# An antibody Fv against a Planctomycetia nitrite reductase

The starting design is an antibody Fv with no reliably predicted position on its target, a Planctomycetia nitrite reductase, possibly represented here by a single domain. Every structure, and every gain or loss described, comes from computation rather than experiment.

Target sequence: MSDFQSVAKAGDIPEGQGRCFPVNGTMVGVFQHQGEYFAINDFCPHMGASLSEGPVADDGSVMCPWHAWCFSIKDGKWLDNSNSGIKTPTYEVRLEGEQIQVCVPPPDTPAQSEDSGDDSSDEGATEVSDES

Starting Fv: VH: EVQLQQSGPELVQPGASVKISCKTSGYNIASGLIHWVKQSHGKSLEWIGGIRAKFGYISYKQSFKDKATLTVDKSSSTAYMELNSLTSEDSAVYYCATGDLLYWGQGTLVTVSA VL: DILLTQSPAILSVSPGERVSFSCRASQSVRNFLHWFQQRINGSPRLLIEYATTRLSGIPSRFSGSGSGTDFTLTINSVESEDIADYYCQQSYYTPLTFGSGTKLEIK

The predicted pose of the binder on its target:
């Protein structure tokens, strides 16, 4: 079981809004919608704009502020083309007492075999979500 | 099934304005992104701008910022593009399309008589 | 703005030949490069999205390859219904931009 990490207190994230927190080496957007909390990778899979800085609609969608891509904060799916398989990662979030806590696995460190796809810095967004 | 039906061809005088409609069915225009694209005769496609009414989002290519105005009427499921101060350079076919560019209208020919 | 340069402007081939369309971006667009077909008097039709993904209903003779700045659309065995203009389009940067197009003619 990965550790939950406190990021904020209940109420620090207003209804219908998101805030960005570093958790375990990942930037996580945490949103409150209809009294519930949701956590997604804050990094828009298109070009890495901050999703928590984008507007959130009543249906639980968030729009990327740079290119208007629209994602569900609940399951991270890209809503403009549901058949694409493009999504942003989601994380478990809970309210423990007054603490909003998020569980984020550590980013891949050098997996012996599949690592680093690293080509780098621009790889992650496109590889992961880019399907057909 | 998603369909986009555009208004018919327009023949207009220089200096006039024209408003092209794009009626959607099977697509939630209140929440979905609509793109507009220009194609001059014998030339490539040029993105004009996009609108997503849910967020009050409107984006224009810089060259169209003073030429085009995008709106949505949610009650009729219709997107509109108005082109102002028309010149012969505005003579083209204009398309609307869904945000993923998968579904396109049939195009609206605008001819500006010189 | 990202310039997409397509070459050649016209491809003229016999039925059954393999043909390739080239698209080069002025800077990397990763795999956010898409291919469209436009028949005479028709609207653009999306064939390939994200460089390599063929849309449902597109014949298997169409394929796409490439990433970064250099992209190719290939038709393995050209058919007469493939007479059309072909455009690449990038969605990595705003404004969205299209290539200049390649016209396919069948001899």

The prefixes H: and L: mark the binder's heavy and light chains, and unprefixed residues belong to the target. Numbering runs sequentially along each chain. Each variant is built on and compared with the baseline, the best design so far.

## H:Lys54→Ser

Replacing this CDR-H2 lysine with serine weakens predicted binding. The mutation removes a long, positively charged side chain, but neither design has a dependable pose, so no particular contact can be blamed. The starting design remains the baseline.

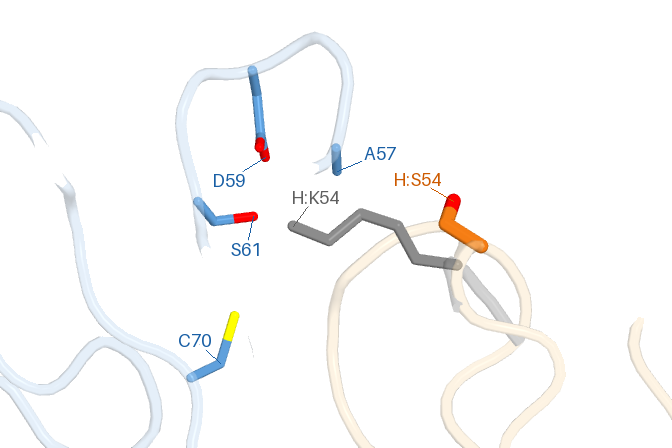
H:Lys54→Ser near Ala57, Asp59, Ser61 and Cys70, with the old side chain gray, the new one orange and target residues blue. Here and below, any dashes link polar atoms that lie close in one sampled model; a bond that most other predictions lack is treated as absent in the text.

## L:Thr94→Tyr and L:Leu96→Pro

With these two CDR-L3 mutations, predicted binding is stronger, and the variant becomes the baseline. The Fv now adopts a defined pose, with L:Tyr94 lying against His46 and His67. An aromatic ring offers these histidines a broader surface than threonine can. L:Pro96 makes no lasting target contact, though it may shape the loop. This comparison cannot divide the credit.

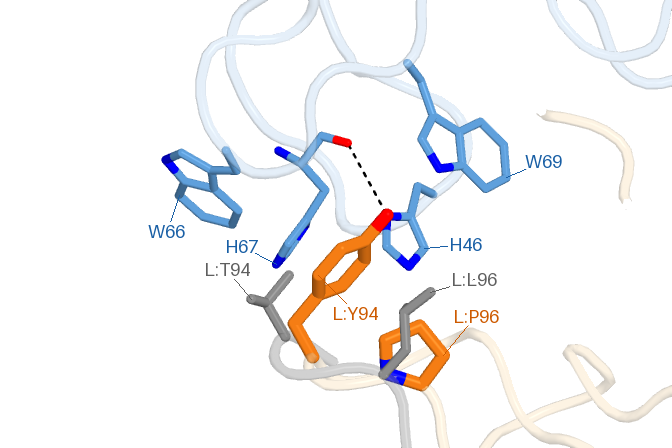
L:Thr94→Tyr and L:Leu96→Pro, with His46, Trp66, His67 and Trp69.

## H:Arg52→Ser

Serine at this CDR-H2 position makes predicted binding much weaker. In the baseline, H:Arg52 forms a salt bridge with Asp80 and a hydrogen bond to the Ala68 backbone. Serine has neither the charge nor the reach to do both, which probably explains why the pose becomes uncertain. Arginine stays.

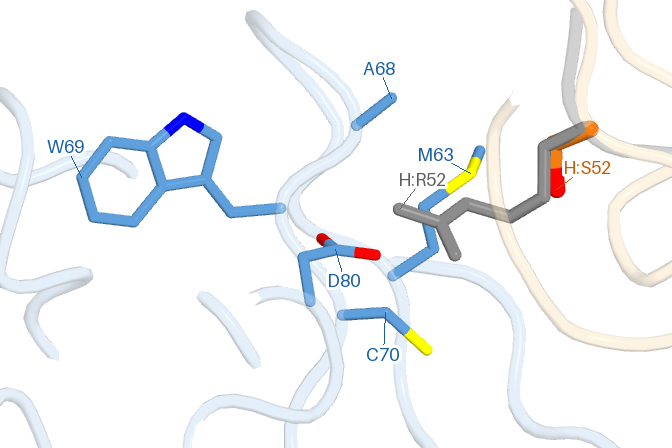
H:Arg52→Ser laid onto the baseline pose, with Met63, Ala68, Trp69, Cys70 and Asp80.

## H:Arg52→Tyr and H:Asp100→Gly

Predicted binding is far weaker with this pair, and the baseline stands. Tyrosine is large but cannot replace the salt bridge to Asp80, while glycine removes the CDR-H3 side chain that rests against Asn81. No reliable pose remains, and either mutation could be responsible.

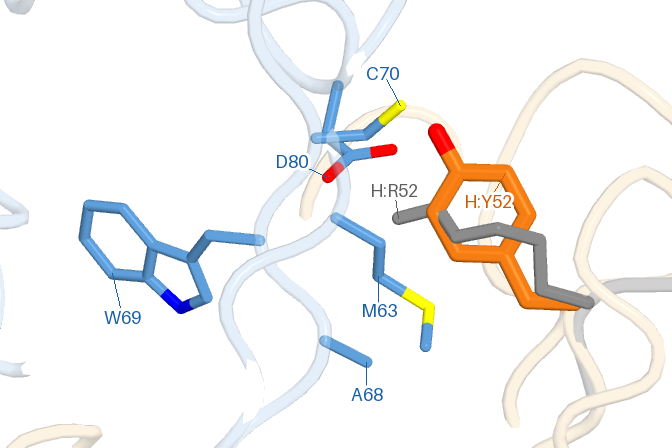
H:Arg52→Tyr laid onto the baseline pose, with Met63, Ala68, Trp69, Cys70 and Asp80.

## L:Tyr94→Thr

Restoring the original threonine gives weaker predicted binding. The ring that meets His46 and His67 is gone, and the Fv again lacks a settled position. Because L:Pro96 is still present, this variant isolates a contribution from the tyrosine, which is kept.

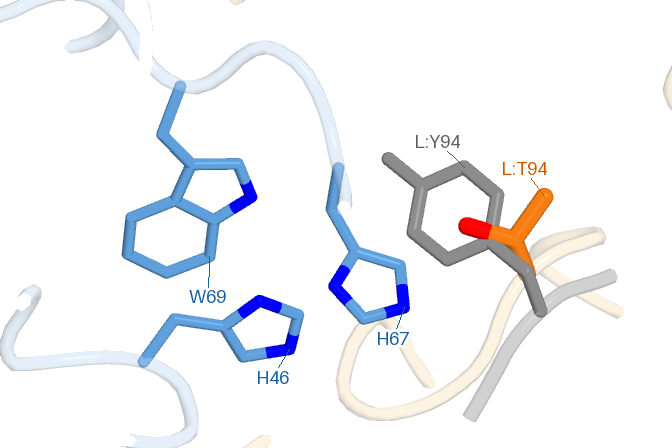
L:Tyr94→Thr beside His46, His67 and Trp69.

## L:Glu49→Leu

This framework mutation sharply weakens predicted binding and is discarded. L:Glu49 hydrogen-bonds to Asn81 in a target loop. Leucine would face that amide with a side chain unable to hydrogen-bond, a plausible reason the pose is no longer defined. Framework residues can evidently belong to the binding surface too.

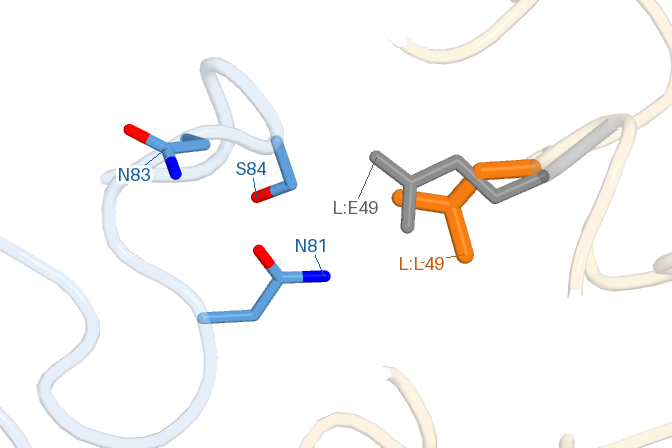
L:Glu49→Leu laid onto the baseline pose, with Asn81, Asn83 and Ser84.

## H:Phe55→Tyr and L:Tyr94→Ala

Together these mutations leave predicted binding much weaker, and neither is kept. In CDR-H2, H:Phe55 sits on a largely nonpolar patch of Pro55, Val56, Ala57, Met63 and Cys70, where an added hydroxyl may be hard to accommodate. Alanine meanwhile removes the ring beside His46 and His67. The pose becomes unreliable, but the two effects cannot be separated.

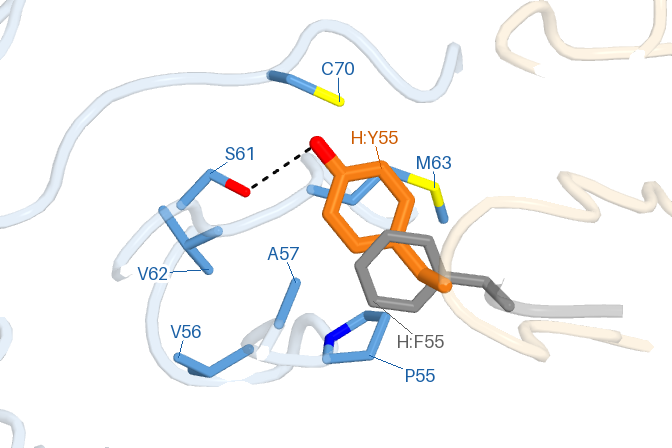
H:Phe55→Tyr with Pro55, Val56, Ala57, Ser61, Val62, Met63 and Cys70.

## H:Lys54→Leu, H:Gly99→Met and L:Tyr94→Lys

The triple variant is predicted to bind far more weakly, so the baseline is unchanged. H:Lys54 lies along Ala57, forms a salt bridge with Asp59 and hydrogen-bonds to Ser61, and leucine can make neither polar interaction. Methionine adds bulk in CDR-H3 where glycine has no steady contact, and lysine replaces the light-chain ring with a flexible, charged chain. Any of the three could contribute to the loss of a defined pose.

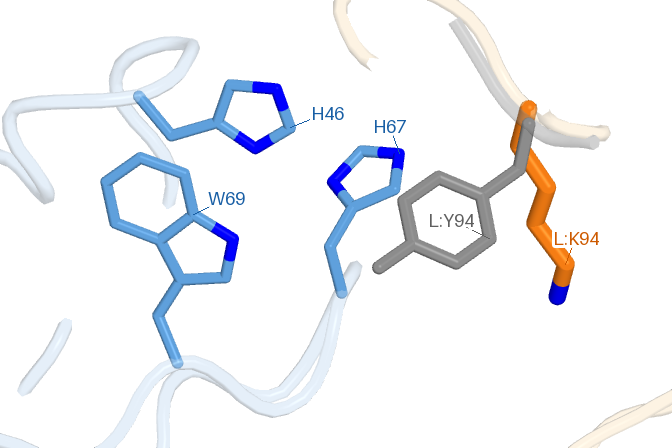
L:Tyr94→Lys beside His46, His67 and Trp69.

## H:Ile58→Thr, L:Asn31→Asp and L:Tyr93→Pro

These three mutations strengthen predicted binding, and all pass into the new baseline. Neither H:58 in CDR-H2 nor L:31 in CDR-L1 holds a contact with the target, before or after. In CDR-L3, L:Pro93 rests against Met47 as the tyrosine did. The pose shifts, and L:Tyr94 stops packing against His46. Proline may stiffen the loop usefully, but the contacts do not explain the gain or assign it to one mutation.

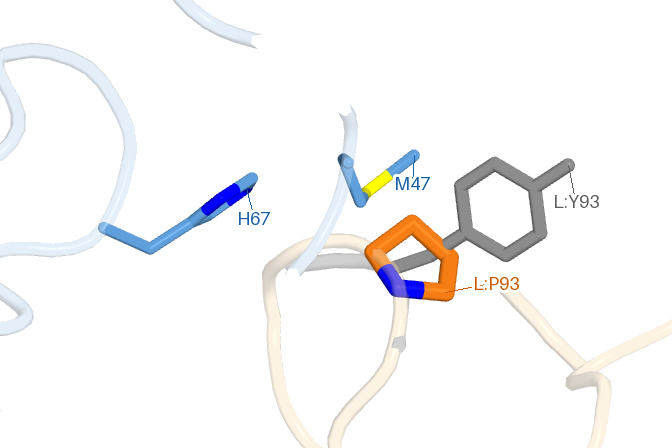
L:Tyr93→Pro with Met47 and His67, the old binder laid onto the new pose.

## L:Pro93→Asn

Asparagine here brings much weaker predicted binding, and proline is retained. Both proline and the earlier tyrosine offer Met47 a ring with nonpolar surface. A small polar amide probably suits methionine less well, and the variant has no dependable pose.

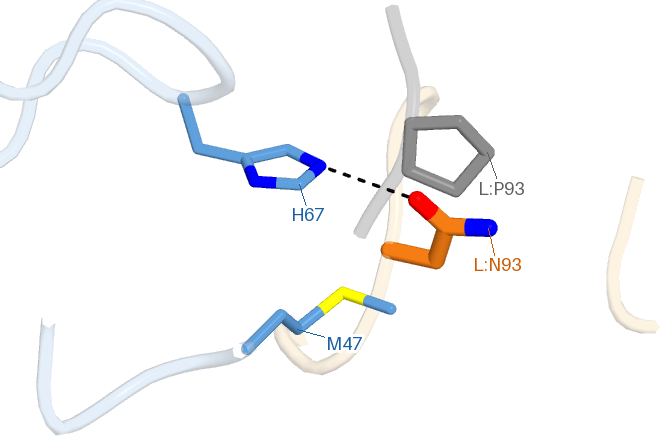
L:Pro93→Asn beside Met47 and His67.

## H:Phe55→Tyr, L:Phe32→Leu and L:Tyr94→Phe

Predicted binding becomes far weaker with this combination, which is dropped. L:Phe32 in CDR-L1 lies against His46 and Trp69, and leucine lacks its flat aromatic face. In this baseline L:Tyr94 both packs against His67 and hydrogen-bonds to its backbone, and phenylalanine has no hydroxyl to offer. H:Tyr55 again brings a polar group to the nonpolar patch. Each mutation is chemically modest, yet together they leave the pose unresolved, with no single cause identifiable.

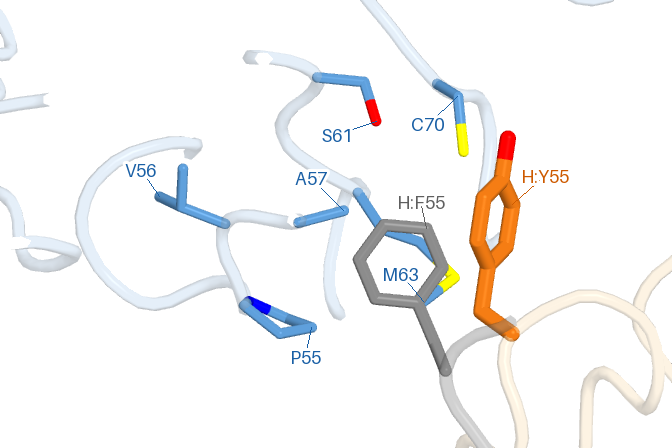
H:Phe55→Tyr with Pro55, Val56, Ala57, Ser61, Met63 and Cys70.

## H:Asp100→Pro

This CDR-H3 mutation greatly weakens predicted binding and is not kept. Aspartate rests against Asn81, whereas the proline variant has no trustworthy placement. Proline removes a polar side chain and restricts the backbone, so the cost could come from the lost contact, a reshaped loop or both.

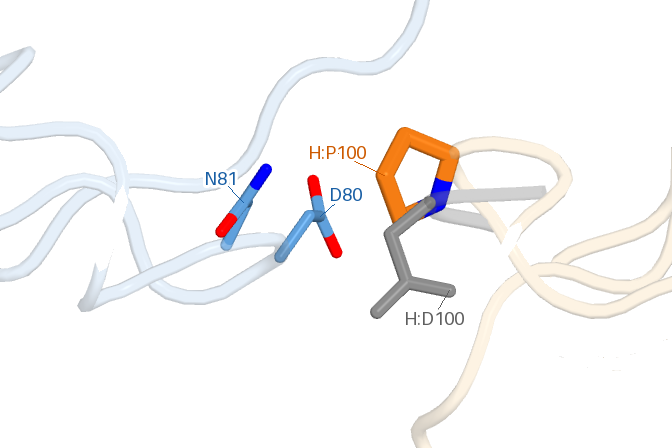
H:Asp100→Pro laid onto the baseline pose, with Asp80 and Asn81.

## H:Phe55→Met

With methionine in place of phenylalanine, predicted binding is much weaker. Methionine is hydrophobic but narrow and flexible, and it probably cannot cover Pro55, Val56, Ala57, Met63 and Cys70 as a rigid ring does. The pose turns uncertain, suggesting that shape matters here as well as hydrophobicity. Phenylalanine stays.

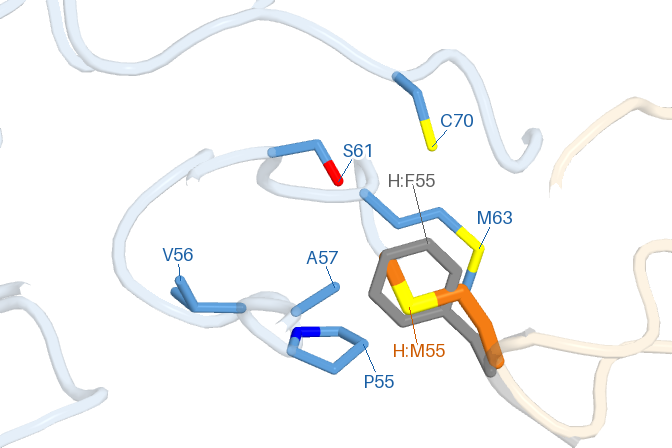
H:Phe55→Met with Pro55, Val56, Ala57, Ser61, Met63 and Cys70.

## H:Phe55→Arg

Arginine at the same position also gives far weaker predicted binding, leaving the baseline intact. It swaps the ring for a flexible, charged group over the same nonpolar patch, and no firm pose emerges. The nearby Asp58 and Asp59 apparently offer too little compensation.

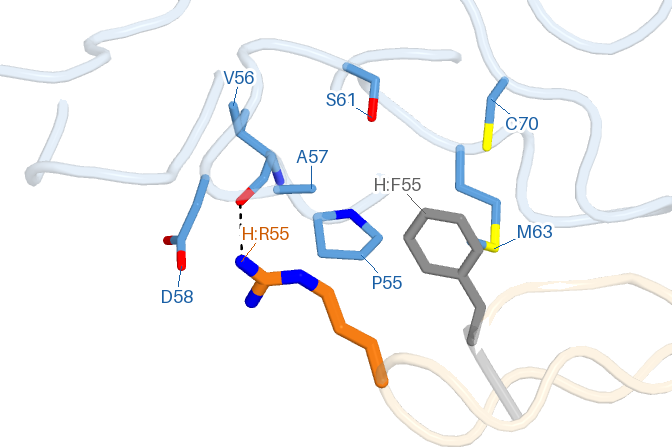
H:Phe55→Arg with Pro55, Val56, Ala57, Asp58, Ser61, Met63 and Cys70.

## H:Ala30→Thr

This CDR-H1 mutation makes predicted binding much stronger and sets a new baseline. Neither alanine nor threonine maintains contact with the target. The pose shifts, however, and H:Asp100 gains packing against Trp78. The effect appears indirect, perhaps through how the heavy-chain loops are arranged, and the contacts alone do not account for its size.

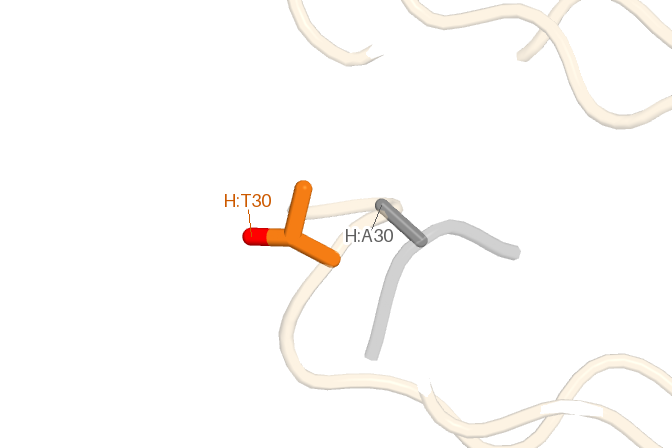
H:Ala30→Thr, with no target residue close enough to be drawn.

## H:Gly99→Met

On its own, this CDR-H3 mutation weakens predicted binding, so glycine remains. Glycine only grazes Asp80, and methionine only grazes Asp80 and Ser82. The larger side chain thus gains little packing beside a polar loop, and it may cost the backbone some useful freedom.

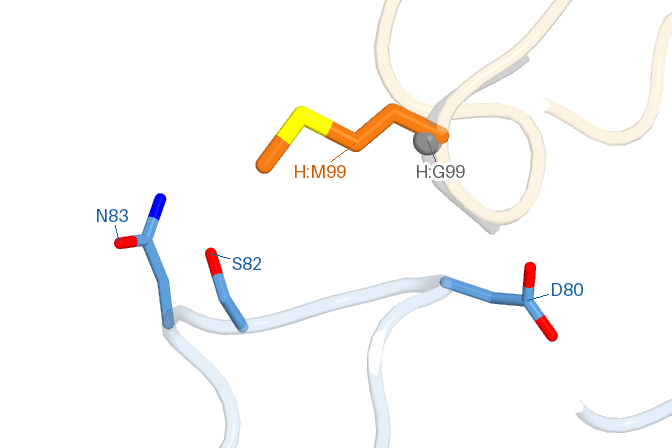
H:Gly99→Met with Asp80, Ser82 and Asn83.

## The resulting design

The best design carries H:Ala30→Thr, H:Ile58→Thr, L:Asn31→Asp, L:Tyr93→Pro, L:Thr94→Tyr and L:Leu96→Pro. Its predicted binding is far stronger than that of the starting Fv, and its interface is modelled with confidence.

Final Fv: VH: EVQLQQSGPELVQPGASVKISCKTSGYNITSGLIHWVKQSHGKSLEWIGGIRAKFGYTSYKQSFKDKATLTVDKSSSTAYMELNSLTSEDSAVYYCATGDLLYWGQGTLVTVSA VL: DILLTQSPAILSVSPGERVSFSCRASQSVRDFLHWFQQRINGSPRLLIEYATTRLSGIPSRFSGSGSGTDFTLTINSVESEDIADYYCQQSYPYPPTFGSGTKLEIK

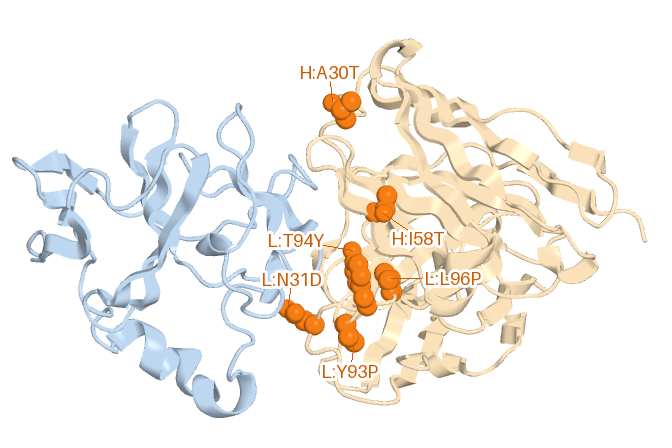
The whole final complex, with the target pale blue, the binder pale orange and side chains that differ from the start as orange spheres.

## What the target asks of a binder

In CDR-H2, the predictions favor a nonpolar aromatic ring flanked by long, positive side chains. H:Phe55 covers the patch around Pro55, Met63 and Cys70. H:Arg52 reaches Asp80 and the Ala68 backbone, while H:Lys54 engages Asp59 and Ser61. Asn81 is met by the polar side chains of L:Glu49 and H:Asp100.

Around the target's histidines, the models favor rings: L:Tyr94 at His67, L:Phe32 at His46 and Trp69, and L:Pro93 at Met47, although L:Phe32 is never varied alone. Other contacts in the final model go untested. H:Tyr57 meets Met63 and Ala68, L:Tyr50 meets Trp78 and Ile86, and the backbones of L:Ser91 and L:Tyr92 hydrogen-bond to His46. Away from the contact surface, threonine is favored over alanine at H:30.

The predictions argue against removing the CDR-H2 positive charges, putting flexible side chains at H:55, giving up the ring at L:93 or L:94, or facing Asn81 with leucine. In CDR-H3, they disfavor methionine at H:99 and proline at H:100.